User: The target is a DUF2190 domain-containing protein, or possibly one domain of it: MFTIASRAIGAVEPFCYLPGGEGLVPGAAAALTGGKLTAATATTRPTHILIGPARPDGLYPAMPVLPTTVFETKANATVADTLVGSAVTLNEAGDGVTATTASGVFRILATDGQDGGGTVRGCFI

The starting binder is an antibody Fv, numbered sequentially along each chain: VH: EVQLVESGGGLVQPGGSLRLSCAASGFTFSDYYMHWVRQAPGKGLEWVAYILPSVGDTSYADSVKGRFTISADTSKNTAYLQMNSLRAEDTAVYYCARSPLQEQGTGDYWGQGTLVTVSS VL: DIQMTQSPSSLSASVGDRVTITCRASQSIYKKLAWYQQKPGKAPKLLIYSASKLQSGVPSRFSGSRSGTDFTLTISSLQPEDFATYYCQQNKLNTFTFGQGTKVEIK

Predicted starting complex, target first:
């Protein structure tokens, strides 16, 4: 799941309630398109991170993604130090990243480098 | 030749402010983390803050959050540390250091330091 | 937060001795550890990065190793110029913590 590591603006990250389609998982990336959240694919530039399940009225709590927000998340493959500065794709669930750089959407700023997948920090491009 | 030159240290009263500068040369400034690390007299090293100028990514030690601000001017190849609300425990030699984007340590090159004394 | 416990706090050794300095992380930091040498009145100098990689221009008598969360700096044959204070420093995920230092005195 994507969680905030650091950001340039304020102490409290704002969120809003937005309508959403199917496949929206708490902690995953989503795009607001035509007033509605849709699940991010591997190459989607997300607009929001889902912070919880839908309310009874069907609205999702969603946090806006800013280019200066540094997120922490898990990788499903080794992210070597040589990938720092490169952008990687989202995993299938949209709640973490891969080590694939073709059409990447998440720029790696830090990695623990663990074999088989570990923790990374980065920002969305 | 990589060079880092700190300036701006001096004597200041508690509650005062200082701005430190770290002028960098001999490398592509925006491709490196810039750090401030301090050392109180007779004590060990303490990391203070970093900036990655290309992104604007910054972080601070808990002991200085809310009082210190790191910044960079890429047109001048200079990192800055704005120190406000200074306390006696901020008395230290302040080093700037760079670290490679992809082969991290706190610093592969260091300046010689600038002394900040916070005293009545 | 990640704490770095360095031991010993000081040691005395003779020229030619094999010296080891240990640093332990309070949690896994993988290979994200550096070693520095600092002589009085001088800036720190990077010796080892990524736990075991020797920085350019550093003599080969310096080496670093890792076993889990325990890290070791070894000086295989101590020289008079190795009188200094040594620091470990973790850098996992852009967090940074120095150990308290080890003073090496040559007798």
């Amino acid at each position: 799941m994507f969680t905030i590591a650091s950001r340039a603006i304020g102490a409290v990250e704002p969120f809003c309630y937005l309508p959403g389609g199917e496949g929206l998982v708490p902690g995953a990336a989503a795009a607001l398109t035509g007033g509605k959240l849709t699940a991010a694919t591997a190459t989607t530039r997300p607009t929001h991170i889902l912070i919880g399940p839908a309310r009874p009225d069907g609205l999702y709590p969603a946090m806006p993604v800013l280019p200066t927000t540094v997120f922490e998340t898990k990788a499903n493959a080794t992210v070597a130090d040589t990938l720092v500065g490169s952008a990687v794709t989202l995993n299938e669930a949209g709640d973490g990243v891969t080590a694939t750089t073709a059409s990447g959407v998440f720029r790696i700023l830090a990695t623990d480098g663990q074999d088989g997948g570990g923790t990374v920090r980065g920002c969305f491009i | 030749e990589v060079q880092l030159v700190e300036s701006g240290g001096g004597l200041v009263q508690p509650g005062g402010s200082l701005r430190l500068s770290c002028a960098a040369s001999g490398f592509t400034f925006s491709d490196y983390y810039m750090h401030w690390v301090r050392q109180a007299p007779g004590k060990g090293l303490e990391w203070v803050a970093y900036i990655l100028p290309s992104v604007g990514d910054t972080s601070y030690a808990d002991s200085v959050k809310g009082r210190f601000t790191i910044s960079a001017d890429t047109s001048k190849n200079t990192a800055y540390l704005q120190m406000n609300s200074l306390r006696a425990e901020d008395t230290a030699v302040y080093y700037c250091a760079r670290s490679p984007l992809q082969e991290q340590g706190t610093g592969d090159y260091w300046g010689q330091g600038t002394l900040v004394t916070v005293s009545s | 937060d990640i704490q770095m416990t360095q031991s010993p706090s000081s040691l005395s050794a003779s020229v030619g001795d094999r010296v080891t300095i240990t640093c332990r992380a309070s949690q896994s930091i993988y290979k994200k550890l550096a070693w520095y040498q600092q002589k009085p009145g001088k800036a720190p100098k990077l010796l080892i990065y990524s736990a075991s990689k020797l920085q350019s221009g550093v003599p080969s008598r310096f080496s670093g190793s890792r076993s889990g969360t325990d890290f070791t700096l070894t000086i295989s044959s101590l020289q008079p110029e190795d009188f200094a204070t040594y620091y470990c420093q973790q850098n996992k995920l852009n967090t940074f913590t120095f150990g308290q230092g080890t003073k090496v005195e040559i007798k």

Where do they meet?

Model: The site includes target strand residues V70, L109 to T111 and T119 to R121, an acidic loop from D112 to D115, and helical D81 with nearby V84. All structures and binding effects here are computed, not measured. Each trial is compared with the incumbent, the best design so far.

User: The first trial is light-chain Y30W, in CDR-L1. The tyrosine lies against target G113 and Q114 and hydrogen-bonds to D115. What is the expected effect?

Model: It is expected to diminish binding. Tryptophan still covers the loop, but hydrogen-bonds to the G113 backbone instead of D115. Light-chain L93 loses touch with target D112, so the larger ring may disturb the neighbouring fit.

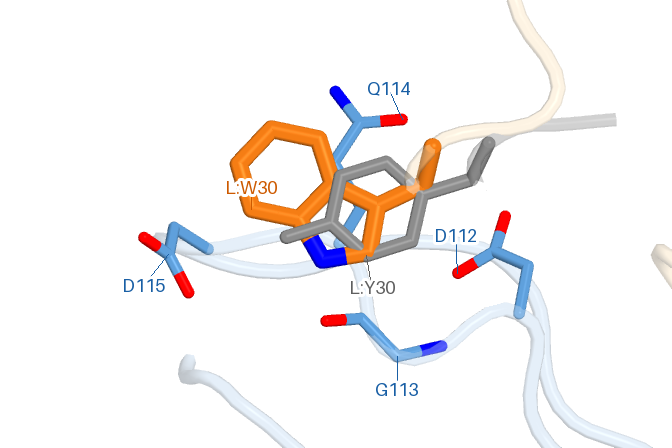
Light-chain Y30W beside target D112 to D115, with the old side chain gray, the new one orange and target residues blue. Each close-up shows one of several predicted models, with close polar atoms joined by dashes; some don't hold up in repeat predictions, and the text doesn't count them.

User: Light-chain K32 forms a salt bridge with target D81, hydrogen-bonds to the T111 backbone and touches D112. Summarise the consequence of K32L.

Model: Greatly reduced binding is predicted, with no reliable placement of the antibody. Leucine offers neither charge nor a hydrogen-bond donor, which this acidic patch probably needs.

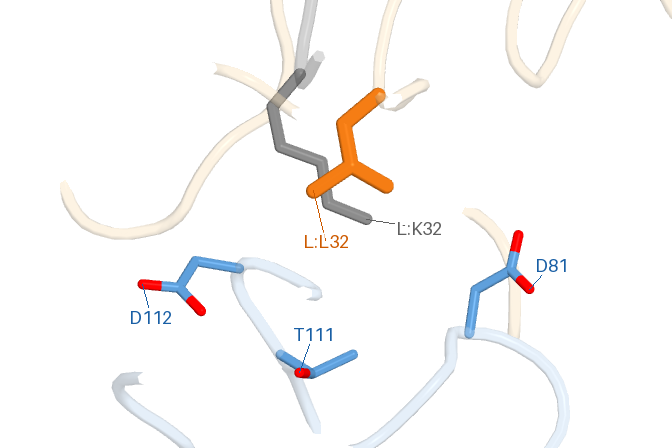
Light-chain K32L with target D81, T111 and D112.

User: Light-chain L93, in CDR-L3, nestles among target A110 to D112 and T119 to R121. Claim: L93V makes a better binder. Agree or disagree?

Model: Disagree; it is predicted to bind far worse, and the complex has no trustworthy arrangement. Valine is shorter and branches nearer the backbone, so it may fail to fill the space.

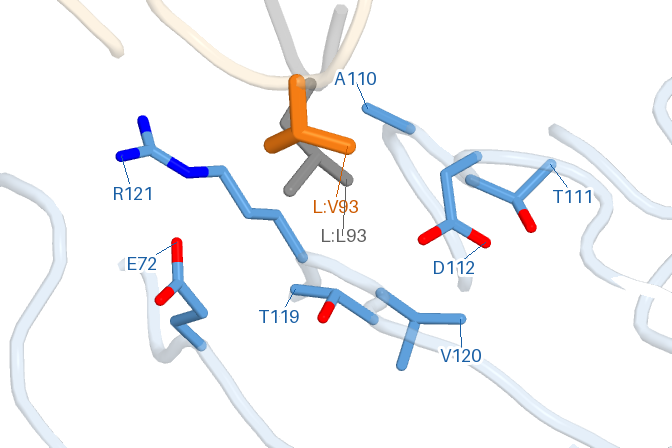
Light-chain L93V with target A110 to D112 and T119 to R121.

User: Is light-chain L93F, in that same space, stronger or weaker than the incumbent?

Model: Weaker, as modelled. Phenylalanine keeps most of leucine's contacts but misses target V120, and heavy-chain E103 ends up near the like-charged target D81. A flat ring probably fits less snugly than leucine.

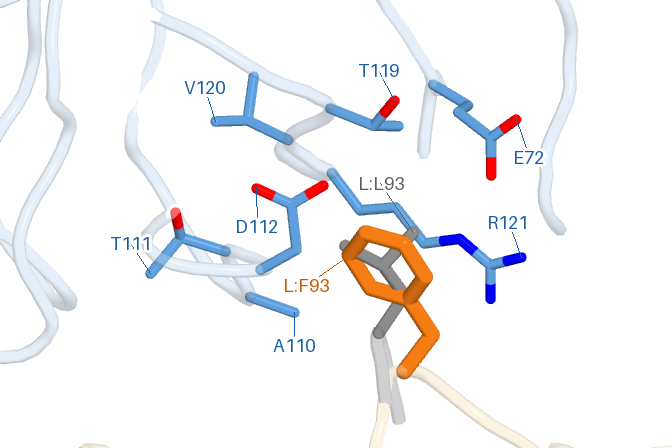
Light-chain L93F with target A110 to D112 and T119 to R121.

User: Light-chain N94 rests against target A110. Describe the change in affinity from N94I.

Model: Predicted affinity falls. Isoleucine contacts target R121 instead, and heavy-chain E103 again approaches D81. A branched hydrocarbon may be a poor neighbour for the charged arginine.

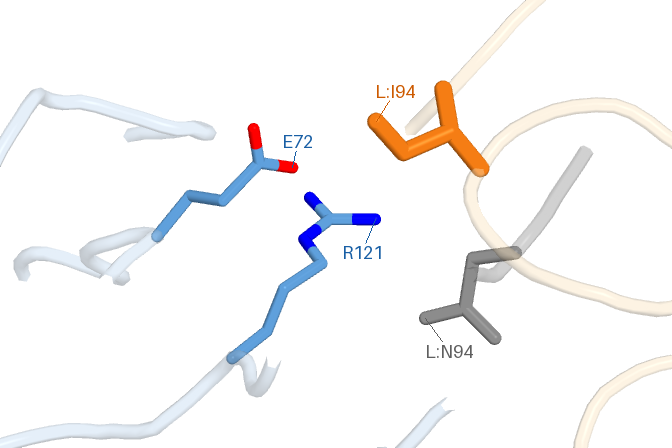
Light-chain N94I near target E72 and R121, with the old binder laid onto the new pose.

User: Back to light-chain L93, between the target's A110 and T119 strands. Is the effect of L93A positive, negative or null?

Model: Strongly negative in the prediction, with no dependable binding position. A methyl group presumably leaves most of leucine's space empty.

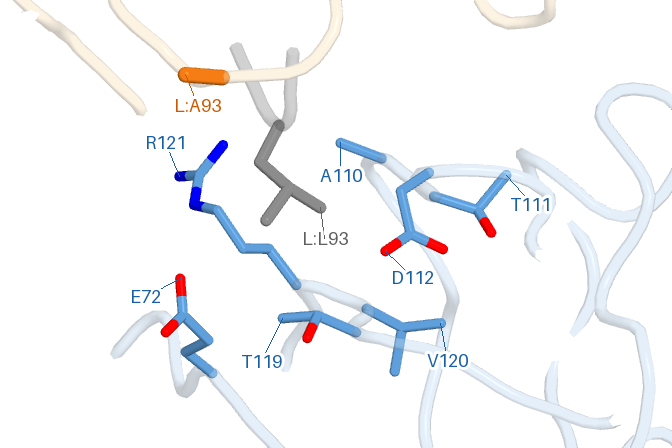
Light-chain L93A with target A110 to D112 and T119 to R121.

User: What is the expected effect of light-chain N94S, replacing the asparagine beside target A110?

Model: It is expected to enhance binding, and joins the incumbent. Serine touches target R121, while heavy-chain Q102 gains contact with D81. Isoleucine reached R121 too, so serine's small size and polarity probably make the difference. Heavy-chain E103 nears D81 here as well, so that repulsion alone cannot explain the earlier losses.

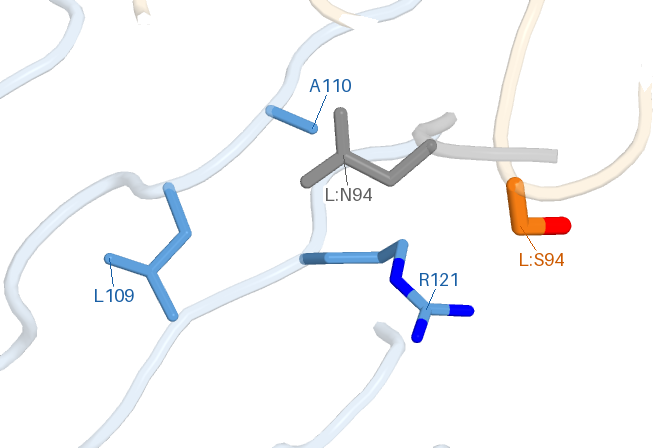
Light-chain N94S with target L109, A110 and R121.

User: Heavy-chain Y33, in CDR-H1, hydrogen-bonds to the backbone of target L109. Summarise the consequence of Y33W.

Model: Enhanced binding is predicted, and the swap is carried forward. Tryptophan lies against L109, as does heavy-chain V55, though heavy-chain D57 loses a salt bridge with target R121. Covering the hydrophobic leucine seems worth more than the hydrogen bond.

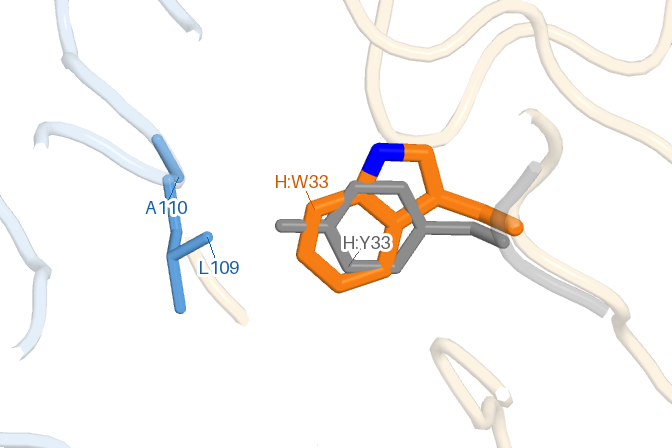
Heavy-chain Y33W with target L109 and A110.

User: Light-chain Y30 now touches target G113 and hydrogen-bonds to D115. Claim: Y30I makes a better binder. Agree or disagree?

Model: Disagree; it is predicted to be about equal, so tyrosine stays. Isoleucine meets target D112 and Q114, and light-chain L93 regains contact with D112. The bond to D115 appears dispensable.

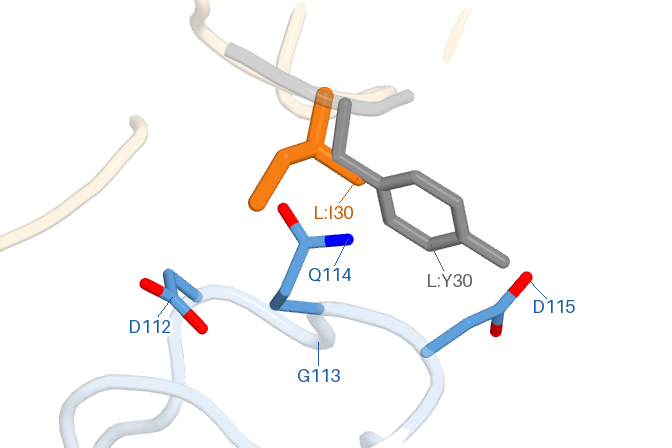
Light-chain Y30I beside target D112 to D115.

User: Heavy-chain Y50, in CDR-H2, hydrogen-bonds to target R121. Is Y50F stronger or weaker than the incumbent?

Model: Stronger, by prediction, and it is kept. The ring rests against R121, which regains its salt bridge with heavy-chain D57 and hydrogen-bonds to the heavy-chain T58 backbone. Heavy-chain Q104 reaches target A110, while Q102 loses its backbone bonds to target T82 and V84. Removing the hydroxyl may free the arginine for better partners.

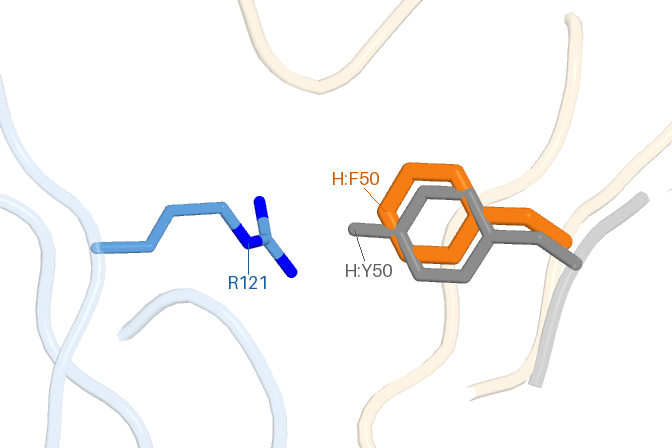
Heavy-chain Y50F with target R121.

User: Light-chain L93 currently contacts target A110, T111, T119 and V120. Describe the change in affinity from L93N.

Model: Predicted affinity falls sharply. Asparagine only grazes target D112 and T119, and heavy-chain Q102 and Q104 lose their contacts with D81 and A110. Asparagine is close to leucine in shape, which suggests that hydrophobicity matters as well as fit.

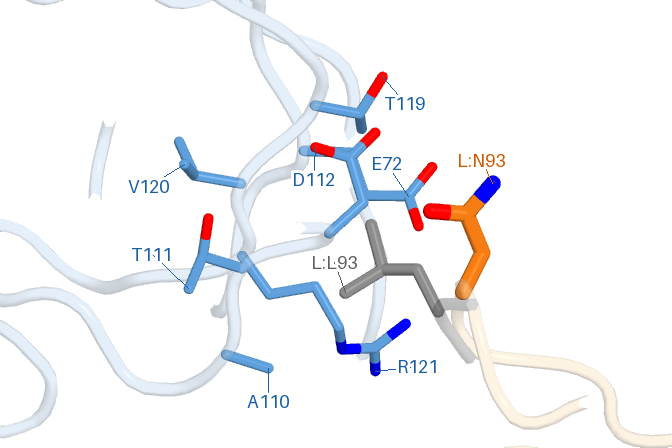
Light-chain L93N with target A110 to D112 and T119 to R121.

User: Light-chain Y30 lies along target G113 to D115, still bonding to D115. Is the effect of Y30N positive, negative or null?

Model: Essentially null in the prediction, so the incumbent stands. Asparagine hydrogen-bonds to the target backbone at D112 and G113, perhaps making up for the lost ring. This loop seems to accept both polar and nonpolar partners smaller than tryptophan.

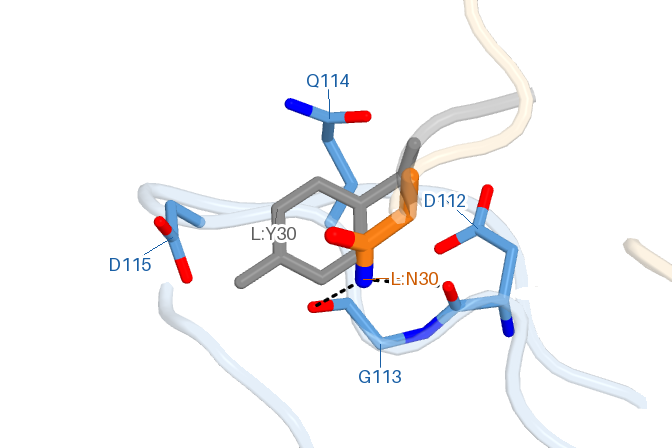
Light-chain Y30N beside target D112 to D115.

User: Heavy-chain W33 sits against target L109. What is the expected effect of reverting it with W33Y?

Model: It is expected to diminish binding, so tryptophan remains. The hydrogen bond to the L109 backbone returns, but light-chain L93 loses contact with target V120. The broader ring's apparent advantage therefore holds with heavy-chain F50 present.

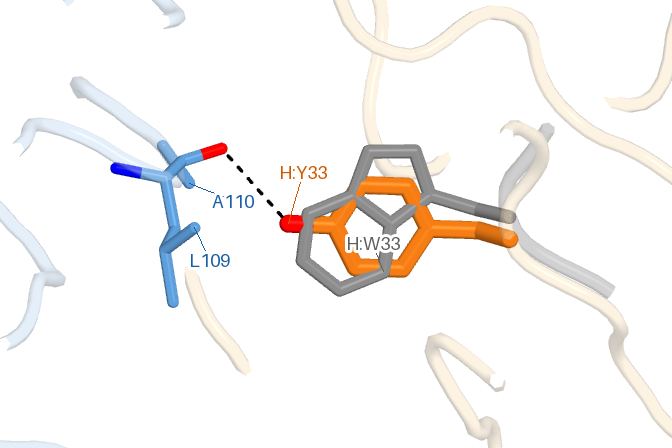
Heavy-chain W33Y with target L109 and A110.

User: Heavy-chain Q102, in CDR-H3, touches target D81 and V84. Summarise the consequence of Q102K.

Model: Binding is predicted to be about unaltered, and glutamine stays. Lysine keeps the V84 contact and hydrogen-bonds to the target T82 backbone. It forms no salt bridge with D81, which may be why the added charge brings no clear gain.

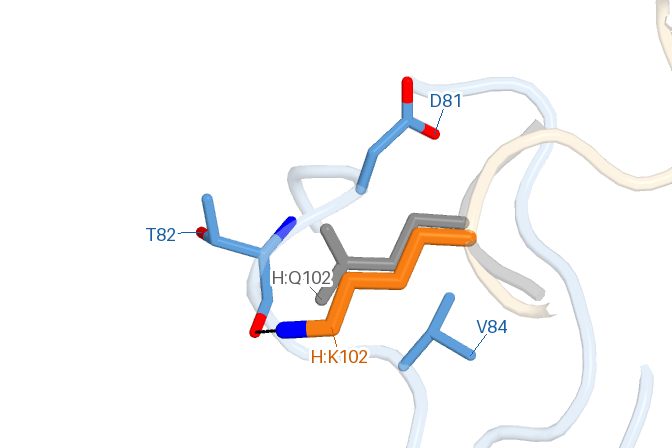
Heavy-chain Q102K with target D81, T82 and V84.

User: Which design is best overall?

Model: The one combining light-chain N94S with heavy-chain Y33W and Y50F. It has a confidently modelled interface and is predicted to bind far better than the start.

Its sequence is: VH: EVQLVESGGGLVQPGGSLRLSCAASGFTFSDYWMHWVRQAPGKGLEWVAFILPSVGDTSYADSVKGRFTISADTSKNTAYLQMNSLRAEDTAVYYCARSPLQEQGTGDYWGQGTLVTVSS VL: DIQMTQSPSSLSASVGDRVTITCRASQSIYKKLAWYQQKPGKAPKLLIYSASKLQSGVPSRFSGSRSGTDFTLTISSLQPEDFATYYCQQNKLSTFTFGQGTKVEIK

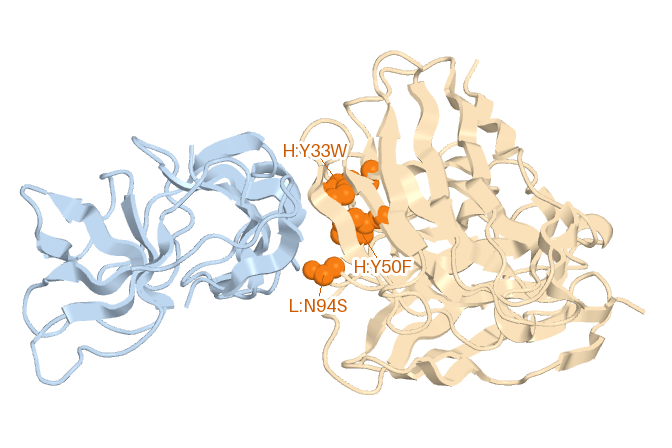
The whole final complex, target pale blue and binder pale orange, with side chains that differ from the start as orange spheres.

User: What does this target want from a binder?

Model: The predictions favor light-chain L93 as a hydrophobic anchor between the target's strands, and light-chain K32 as a positive partner for target D81. They favor tryptophan at heavy-chain 33 to cover target L109. Around target R121, they favor phenylalanine at heavy-chain 50, a salt bridge from heavy-chain D57, and a small polar serine at light-chain 94, which in the final model hydrogen-bonds to both R121 and target E72.

Light-chain 30 tolerates tyrosine, isoleucine or asparagine, and heavy-chain 102 glutamine or lysine. The predictions argue against tryptophan at light-chain 30, isoleucine at 94 and an aromatic ring at 93. Above all, they disfavor replacing light-chain K32 with leucine or making light-chain L93 smaller or polar.